Side-chain substitutions in a minibinder designed against a bacterial 3-hydroxyacyl-ACP dehydratase

The target, 3-hydroxyacyl-ACP dehydratase, had the sequence: MDIEKLIPHRDRMKLIDEVLDINADKVTTSARVSDKWPLYQEGFVDPIVLIEIVAQTAAAHIRWKKGVDKGGGGGWLVGIKSADFFLDRIPLYTELITSVIPLSSAENYNVIEGTVMAGKDILGRVRIQVFRSEY

The starting binder, of 64 residues, had the sequence: SIPFELTKKEAIQLIKESKQISKDNGGDEDAAAEYYAKKLAKKVKKSEKKEKLAGLHLFFFFYN

Predicted starting complex, target first:
């Protein structure tokens, strides 16, 4: 599935390269660290960028559940419940696999958990709150 | 760890402000995202992480 049909991010702010798998309960994406990414410096990117990767993956999941042909609306990051990082920096060209699952859902409010892996190593785990807007 | 949370009322207001930034700048979604990220970063209490968050475009925004 084409990621650009699911999220509005483009160019250097589009961190997600590909949707690997998606269903009602889970979405998995891939991204390769680029020297154009935010917080990139001297061969590494700061792990804080993993929050954005989880956010973009969650946006894709929310958009997919709504239906790509329905138009309108959006999602906004409105909170970070937790963000745990297990390394100090992430090398250029690292292939990141991100899995997002919904933890709770209310009318316009979602809590999701994202786990970012490189190979078998967990690089970060993030729980965020997303607010959906229809206006 | 960088926990924070906007109330529902704060989120609605910030989203409205961010959309107005885009509208005032010819639909510039990057300007709206920068505004949103800077405002969101002010909610983070640890100053080191605040500066890093303000340098990101941590956002979703409308897909039309």
């Amino acid at each position: 599935m084409d990621i650009e049909k699911l999220i509005p991010h483009r160019d250097r702010m589009k961190l997600i390269d590909e949707v690997l798998d998606i269903n009602a309960d889970k979405v998995t994406t891939s991204a390769r660290v680029s020297d154009k990414w935010p917080l990139y410096q001297e061969g590494f990117v700061d792990p804080i960028v993993l929050i954005e990767i989880v956010a973009q993956t969650a946006a894709a999941h929310i958009r997919w559940k709504k239906g790509v042909d329905k138009g309108g609306g959006g999602g906004w990051l409105v909170g970070i419940k937790s963000a745990d990082f297990f390394l100090d920096r992430i090398p250029l060209y690292t292939e990141l696999i991100t899995s997002v699952i919904p933890l709770s859902s209310a009318e316009n409010y979602n809590v999701i958990e994202g786990t970012v892996m490189a190979g078998k190593d967990i690089l970060g785990r993030v729980r965020i709150q997303v607010f959906r807007s229809e206006y | 760890s960088i926990p924070f949370e906007l109330t529902k009322k704060e989120a609605i207001q910030l989203i409205k402000e961010s959309k107005q930034i885009s509208k005032d700048n010819g639909g510039d979604e990057d300007a709206a995202a920068e505004y949103y990220a800077k405002k969101l970063a002010k909610k983070v209490k640890k100053s080191e992480k605040k500066e890093k968050l303000a340098g990101l475009h941590l956002f979703f925004f409308f897909y039309n």

The site combined a stretch of target strand from G74 to A83, the neighboring strand bearing F131, a helical surface from I48 to R63, and loop residues including P8, M13, P38 and L39. Binder F4 and L6 formed backbone hydrogen bonds with target I80 and V78, the binder's first helix covered target V78, W76 and F131, and its C-terminal segment ran past target L39, M13, W76 and P8. All structures and binding effects were predicted computationally rather than measured. Each mutant was built on, and compared with, the best design so far, termed the current lead.

Bearing A11I and F59A, the starting binder was predicted to bind less strongly. Binder A11, in the first helix, had rested against target V78, and loop residue F59 had made a backbone hydrogen bond to target E52. The mutant could not be placed reliably on the target. Crowding at position 11 or loss of the aromatic ring at 59 could have been responsible.

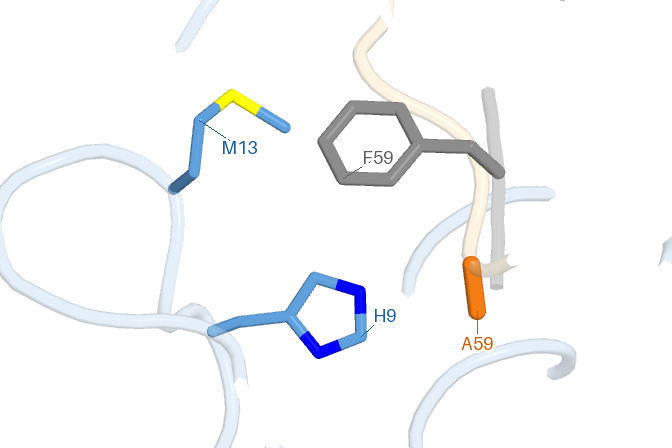
Binder F59A near target H9 and M13, with the old side chain in gray, the new in orange and target residues in blue. Here and below, any dashes link polar atoms that lie close in one sampled model; some don't hold up in repeat predictions, and the text doesn't count them.

S1Y with L40F, when compared with the current lead, produced looser predicted binding. Terminal S1 and second-helix L40 had only grazed target A83 and L77, respectively. No dependable complex emerged, and such marginal contacts did not explain the loss.

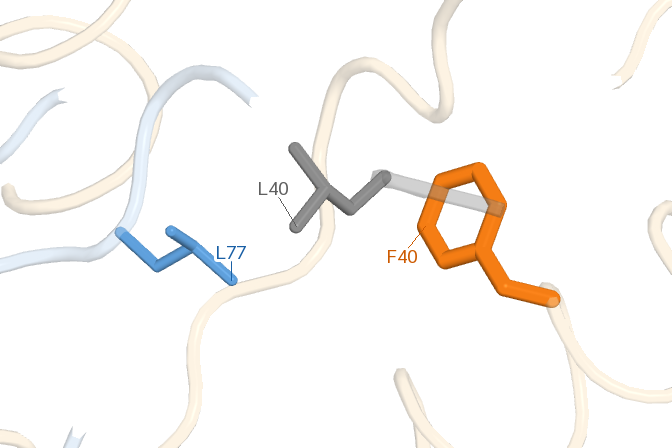
Binder L40F near target L77, with the mutant superimposed on the earlier design's pose.

When L56I and F61E were modeled, the complex was destabilized. Binder L56 had nestled among target P38, L39 and I48, and F61 had lain against target P8. The new arrangement was uncertain, but either altered branching or a charge in place of a ring could have disturbed these nonpolar contacts.

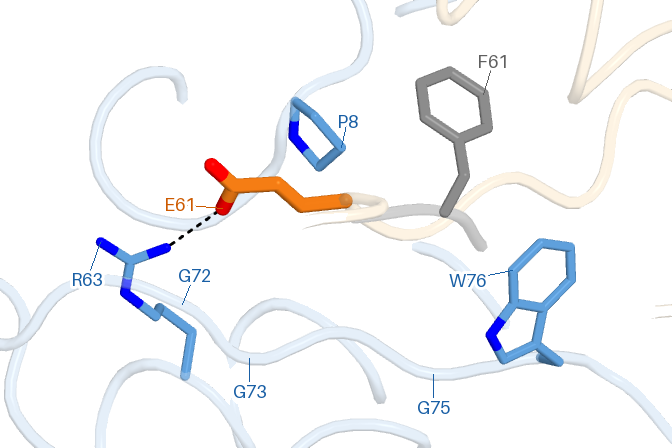
Binder F61E near target P8, R63 and W76.

Predicted binding, given F60M, stayed level. In the binder's short strand, F60 had contacted target W76. Methionine kept that contact, reached target G75 and V130, and made a backbone hydrogen bond with G75. An aromatic ring thus appeared dispensable here, although the lead was unchanged.

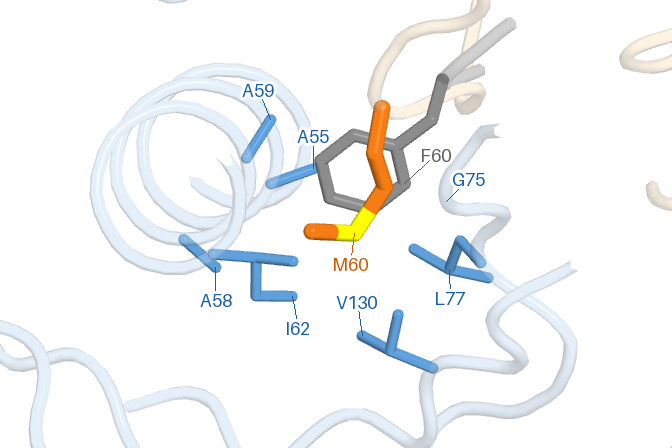
Binder M60, from F60M, near target A59, G75 and V130.

Engineered into the current lead, L6K and A11Q loosened predicted binding. Both original residues had touched target V78, and L6 had also bonded to its backbone. The mutant had no well-defined placement, plausibly because long polar side chains were poor partners for valine.

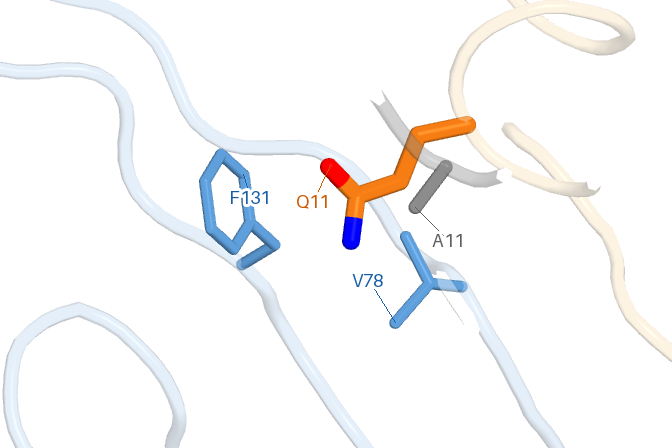
Binder A11Q near target V78 and F131.

Bearing I15F and F60Y, the binder was expected to bind less strongly. First-helix I15 had bridged target W76 and F131, while F60 had adjoined W76. The model gave no trustworthy interface, so it was unclear whether the bulk at 15 or the hydroxyl at 60 was at fault.

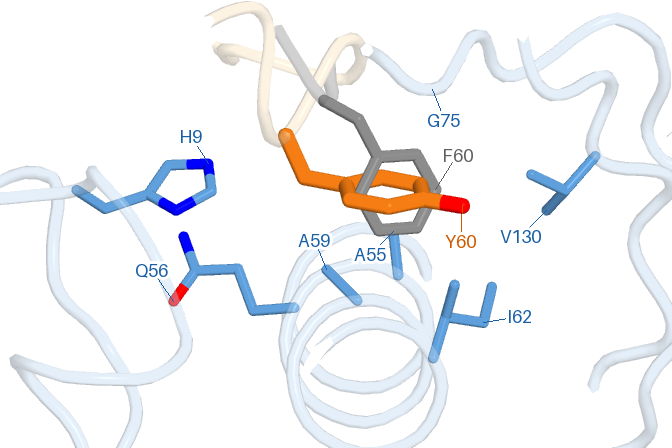
Binder F60Y near target A55, A59, I62 and V130.

E29K with D30E produced tighter predicted binding than the current lead. Neither second-helix position had held a persistent target contact, and afterward only E30 brushed target M13. Elsewhere, binder I2 met target I80 and A83 and binder L53 met target I48, while binder E5 lost its hydrogen bond to target Y109. The benefit may therefore have been indirect. This mutant became the lead.

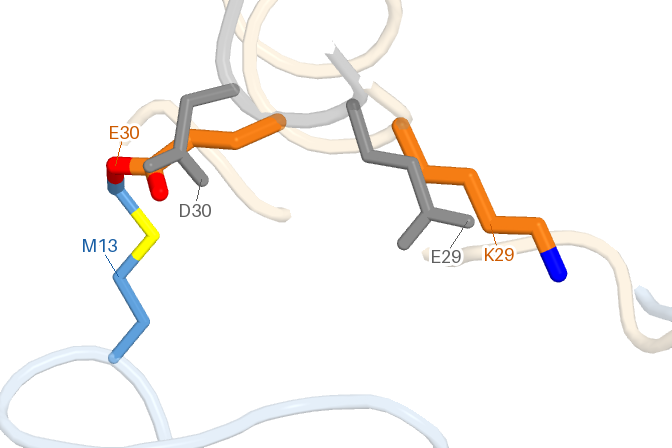
Binder D30E and E29K, shown with target M13.

When I21V and G55L were modeled, the stability of the complex was essentially unaffected. Position 21 remained without a lasting target contact. In the third helix, G55 had skimmed target P38, whereas leucine settled against target L39. Binder L56 lost L39 in turn, suggesting that one contact had merely replaced another. Neither substitution was retained.

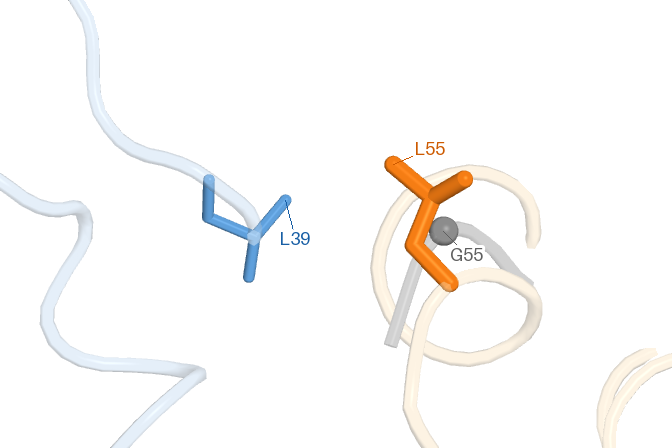
Binder G55L beside target L39.

Given P3D and L40V, predicted binding held steady. Like proline, aspartate in the N-terminal loop made only glancing contact with target I80 and K81, and valine gave up the faint contact with target L77. These peripheral changes seemed to matter little and were set aside.

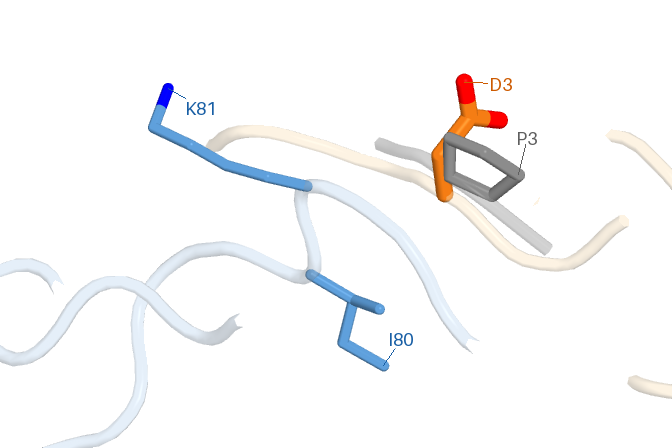
Binder P3D near target I80 and K81.

Introduced into the current lead, P3E tightened predicted binding. Where proline had scarcely reached the target strand, glutamate lay against I80 and S82, perhaps helped by being longer than aspartate. Binder E5 also gained a salt bridge with target K81, F59 a backbone hydrogen bond to target H9, and F60 a contact with target I62, although binder I2 and L53 lost contacts. P3E was carried forward.

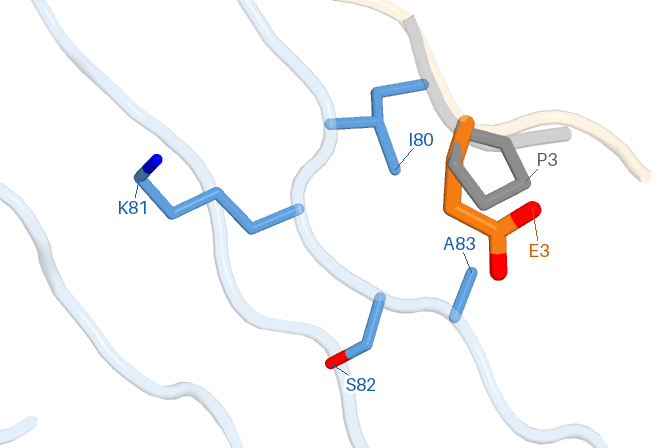
Binder P3E alongside target I80, K81, S82 and A83.

Bearing I15L, L40V, F59Y and F61L, the binder was predicted to bind far less strongly. The first three positions kept their contacts, but L61 lost the contact of F61 with target W76 and only skirted target P8, G74 and G75. Binder H57 and L58 also lost backbone hydrogen bonds to target E52. Loosening of the C-terminal segment was a plausible cause, though no single substitution was isolated.

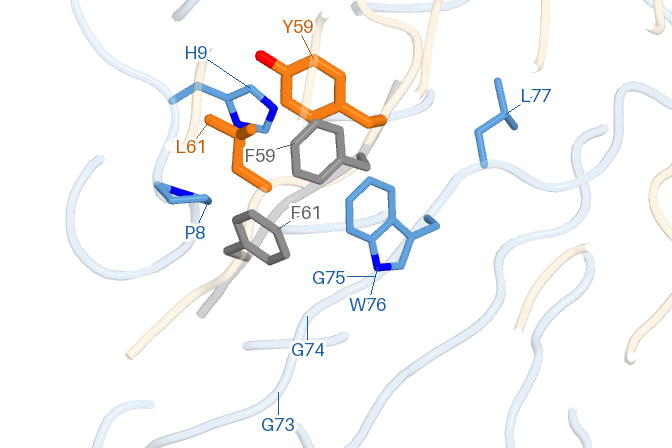
Binder F61L and F59Y near target P8, H9, G75 and W76.

K46N with F62D, relative to the current lead, gave tighter computed binding. Loop position 46 had no stable target contact in either form. Strand residue F62 had contacted target R63 and G73, with a backbone hydrogen bond to the latter, whereas aspartate only brushed G73 and G74. These losses did not explain the gain, though binder K8 now reached target F131 and binder L56 reached target V49. Both substitutions entered the lead.

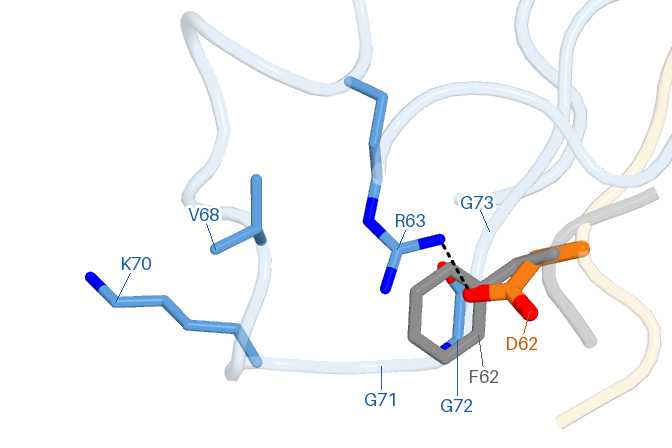
Binder F62D near target R63, K70 and G73.

When I15L and L56M were modeled, the complex became less stable. Methionine preserved the contacts of L56 with target P38, L39, I48 and V49, but L15 kept only target W76 and lost F131. Both mutants containing I15L had fared worse, hinting that isoleucine fitted better, although leucine had kept F131 in the earlier one and was never tested alone.

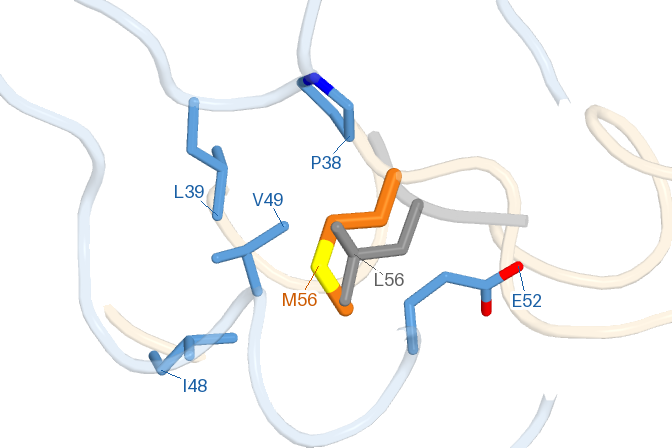
Binder L56M among target P38, L39, I48, V49 and E52.

Predicted binding dropped with E3G and K19S. Binder E3, by now lightly touching target I80 through A83, gave way to a glycine that only grazed I80. First-helix K19 had lain on target W76, which serine hardly reached. Shortening probably left these surfaces less well covered, and binder I2 also lost target I80.

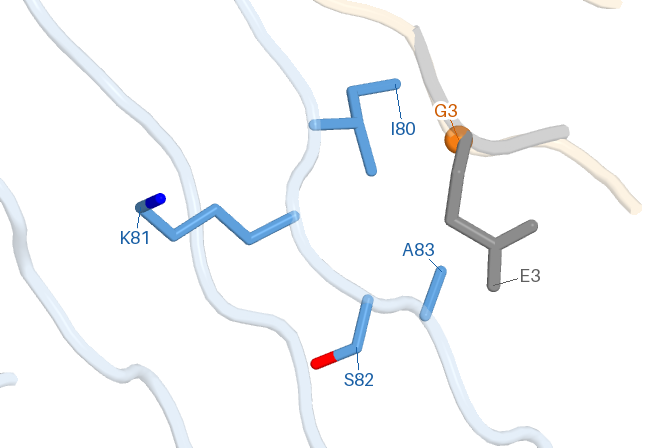
Binder E3G near target I80, K81, S82 and A83.

Engineered into the current lead, S18T, F60L, D62F and Y63N together tightened predicted binding. T18 kept the contact of serine with target W76. L60 retained target A59, G75 and V130, exchanging I62 for A55 and W76. The restored F62 now lay on target W76, and N63 traded the contact of tyrosine with target P8 for a backbone hydrogen bond with target G73. Fuller enclosure of W76 may have helped, but individual contributions were unresolved. All four were kept.

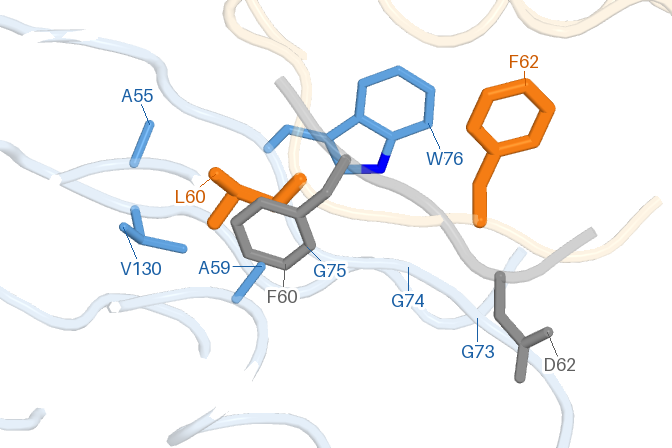
Binder F60L and D62F near target A55, A59, W76 and V130.

Bearing E5A and K19M, the binder was predicted to bind more strongly. E5 had contacted target Q129, whereas alanine only skimmed V78, G79 and Q129. Methionine kept the contacts of K19 with target W76 and Y135 but lost its hydrogen bond to the Y135 backbone; an uncharged chain may have suited these rings. Binder I12 gained target F131 and binder L58 bonded to the backbone of target L77, while binder N63 lost its bond with target G73. The pair was adopted.

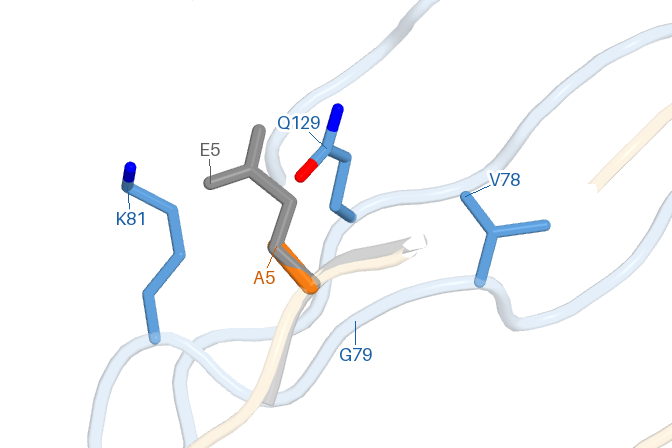
Binder E5A near target V78, G79, K81 and Q129.

This mutant was the best design overall, with a confidently modeled interface and far stronger predicted binding than the start. It carried P3E, E5A, S18T, K19M, E29K, D30E, K46N, F60L and Y63N, giving the sequence: SIEFALTKKEAIQLIKETMQISKDNGGDKEAAAEYYAKKLAKKVKNSEKKEKLAGLHLFLFFNN

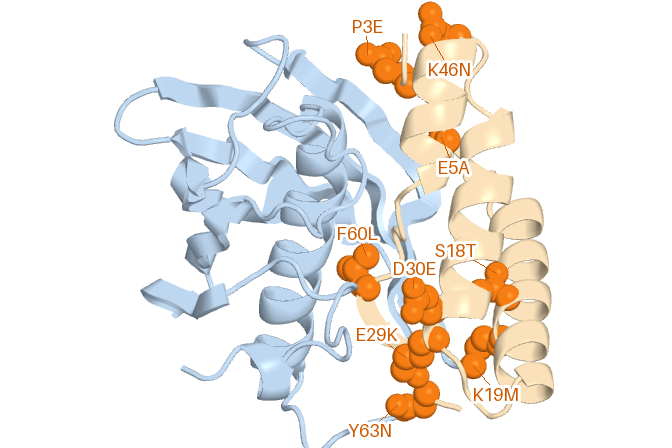
The final complex, with the target in pale blue, the binder in pale orange and side chains differing from the start as orange spheres.

Taken together, the predictions favored a binder that paired with the target backbone at G75, L77, V78 and I80, bonded to target E52 through its own backbone at 57 and 58, and surrounded target W76 with largely nonpolar side chains. The preferred binder had L6 and a small A11 against target V78, I15 between target W76 and F131, and a long side chain at 19. It had glutamate at 3 near target K81 and S82, leucine at 56 beside target P38 and L39, phenylalanines at 59 and 61 near target P8, and leucine at 60 toward target A55, A59 and V130. Changes to avoid, with the caveat that all were tested in combination, were long polar residues at 6 and 11, added bulk at 11 or 15, truncation at 3 or 19, and replacement of I15, L56, F59 or F61.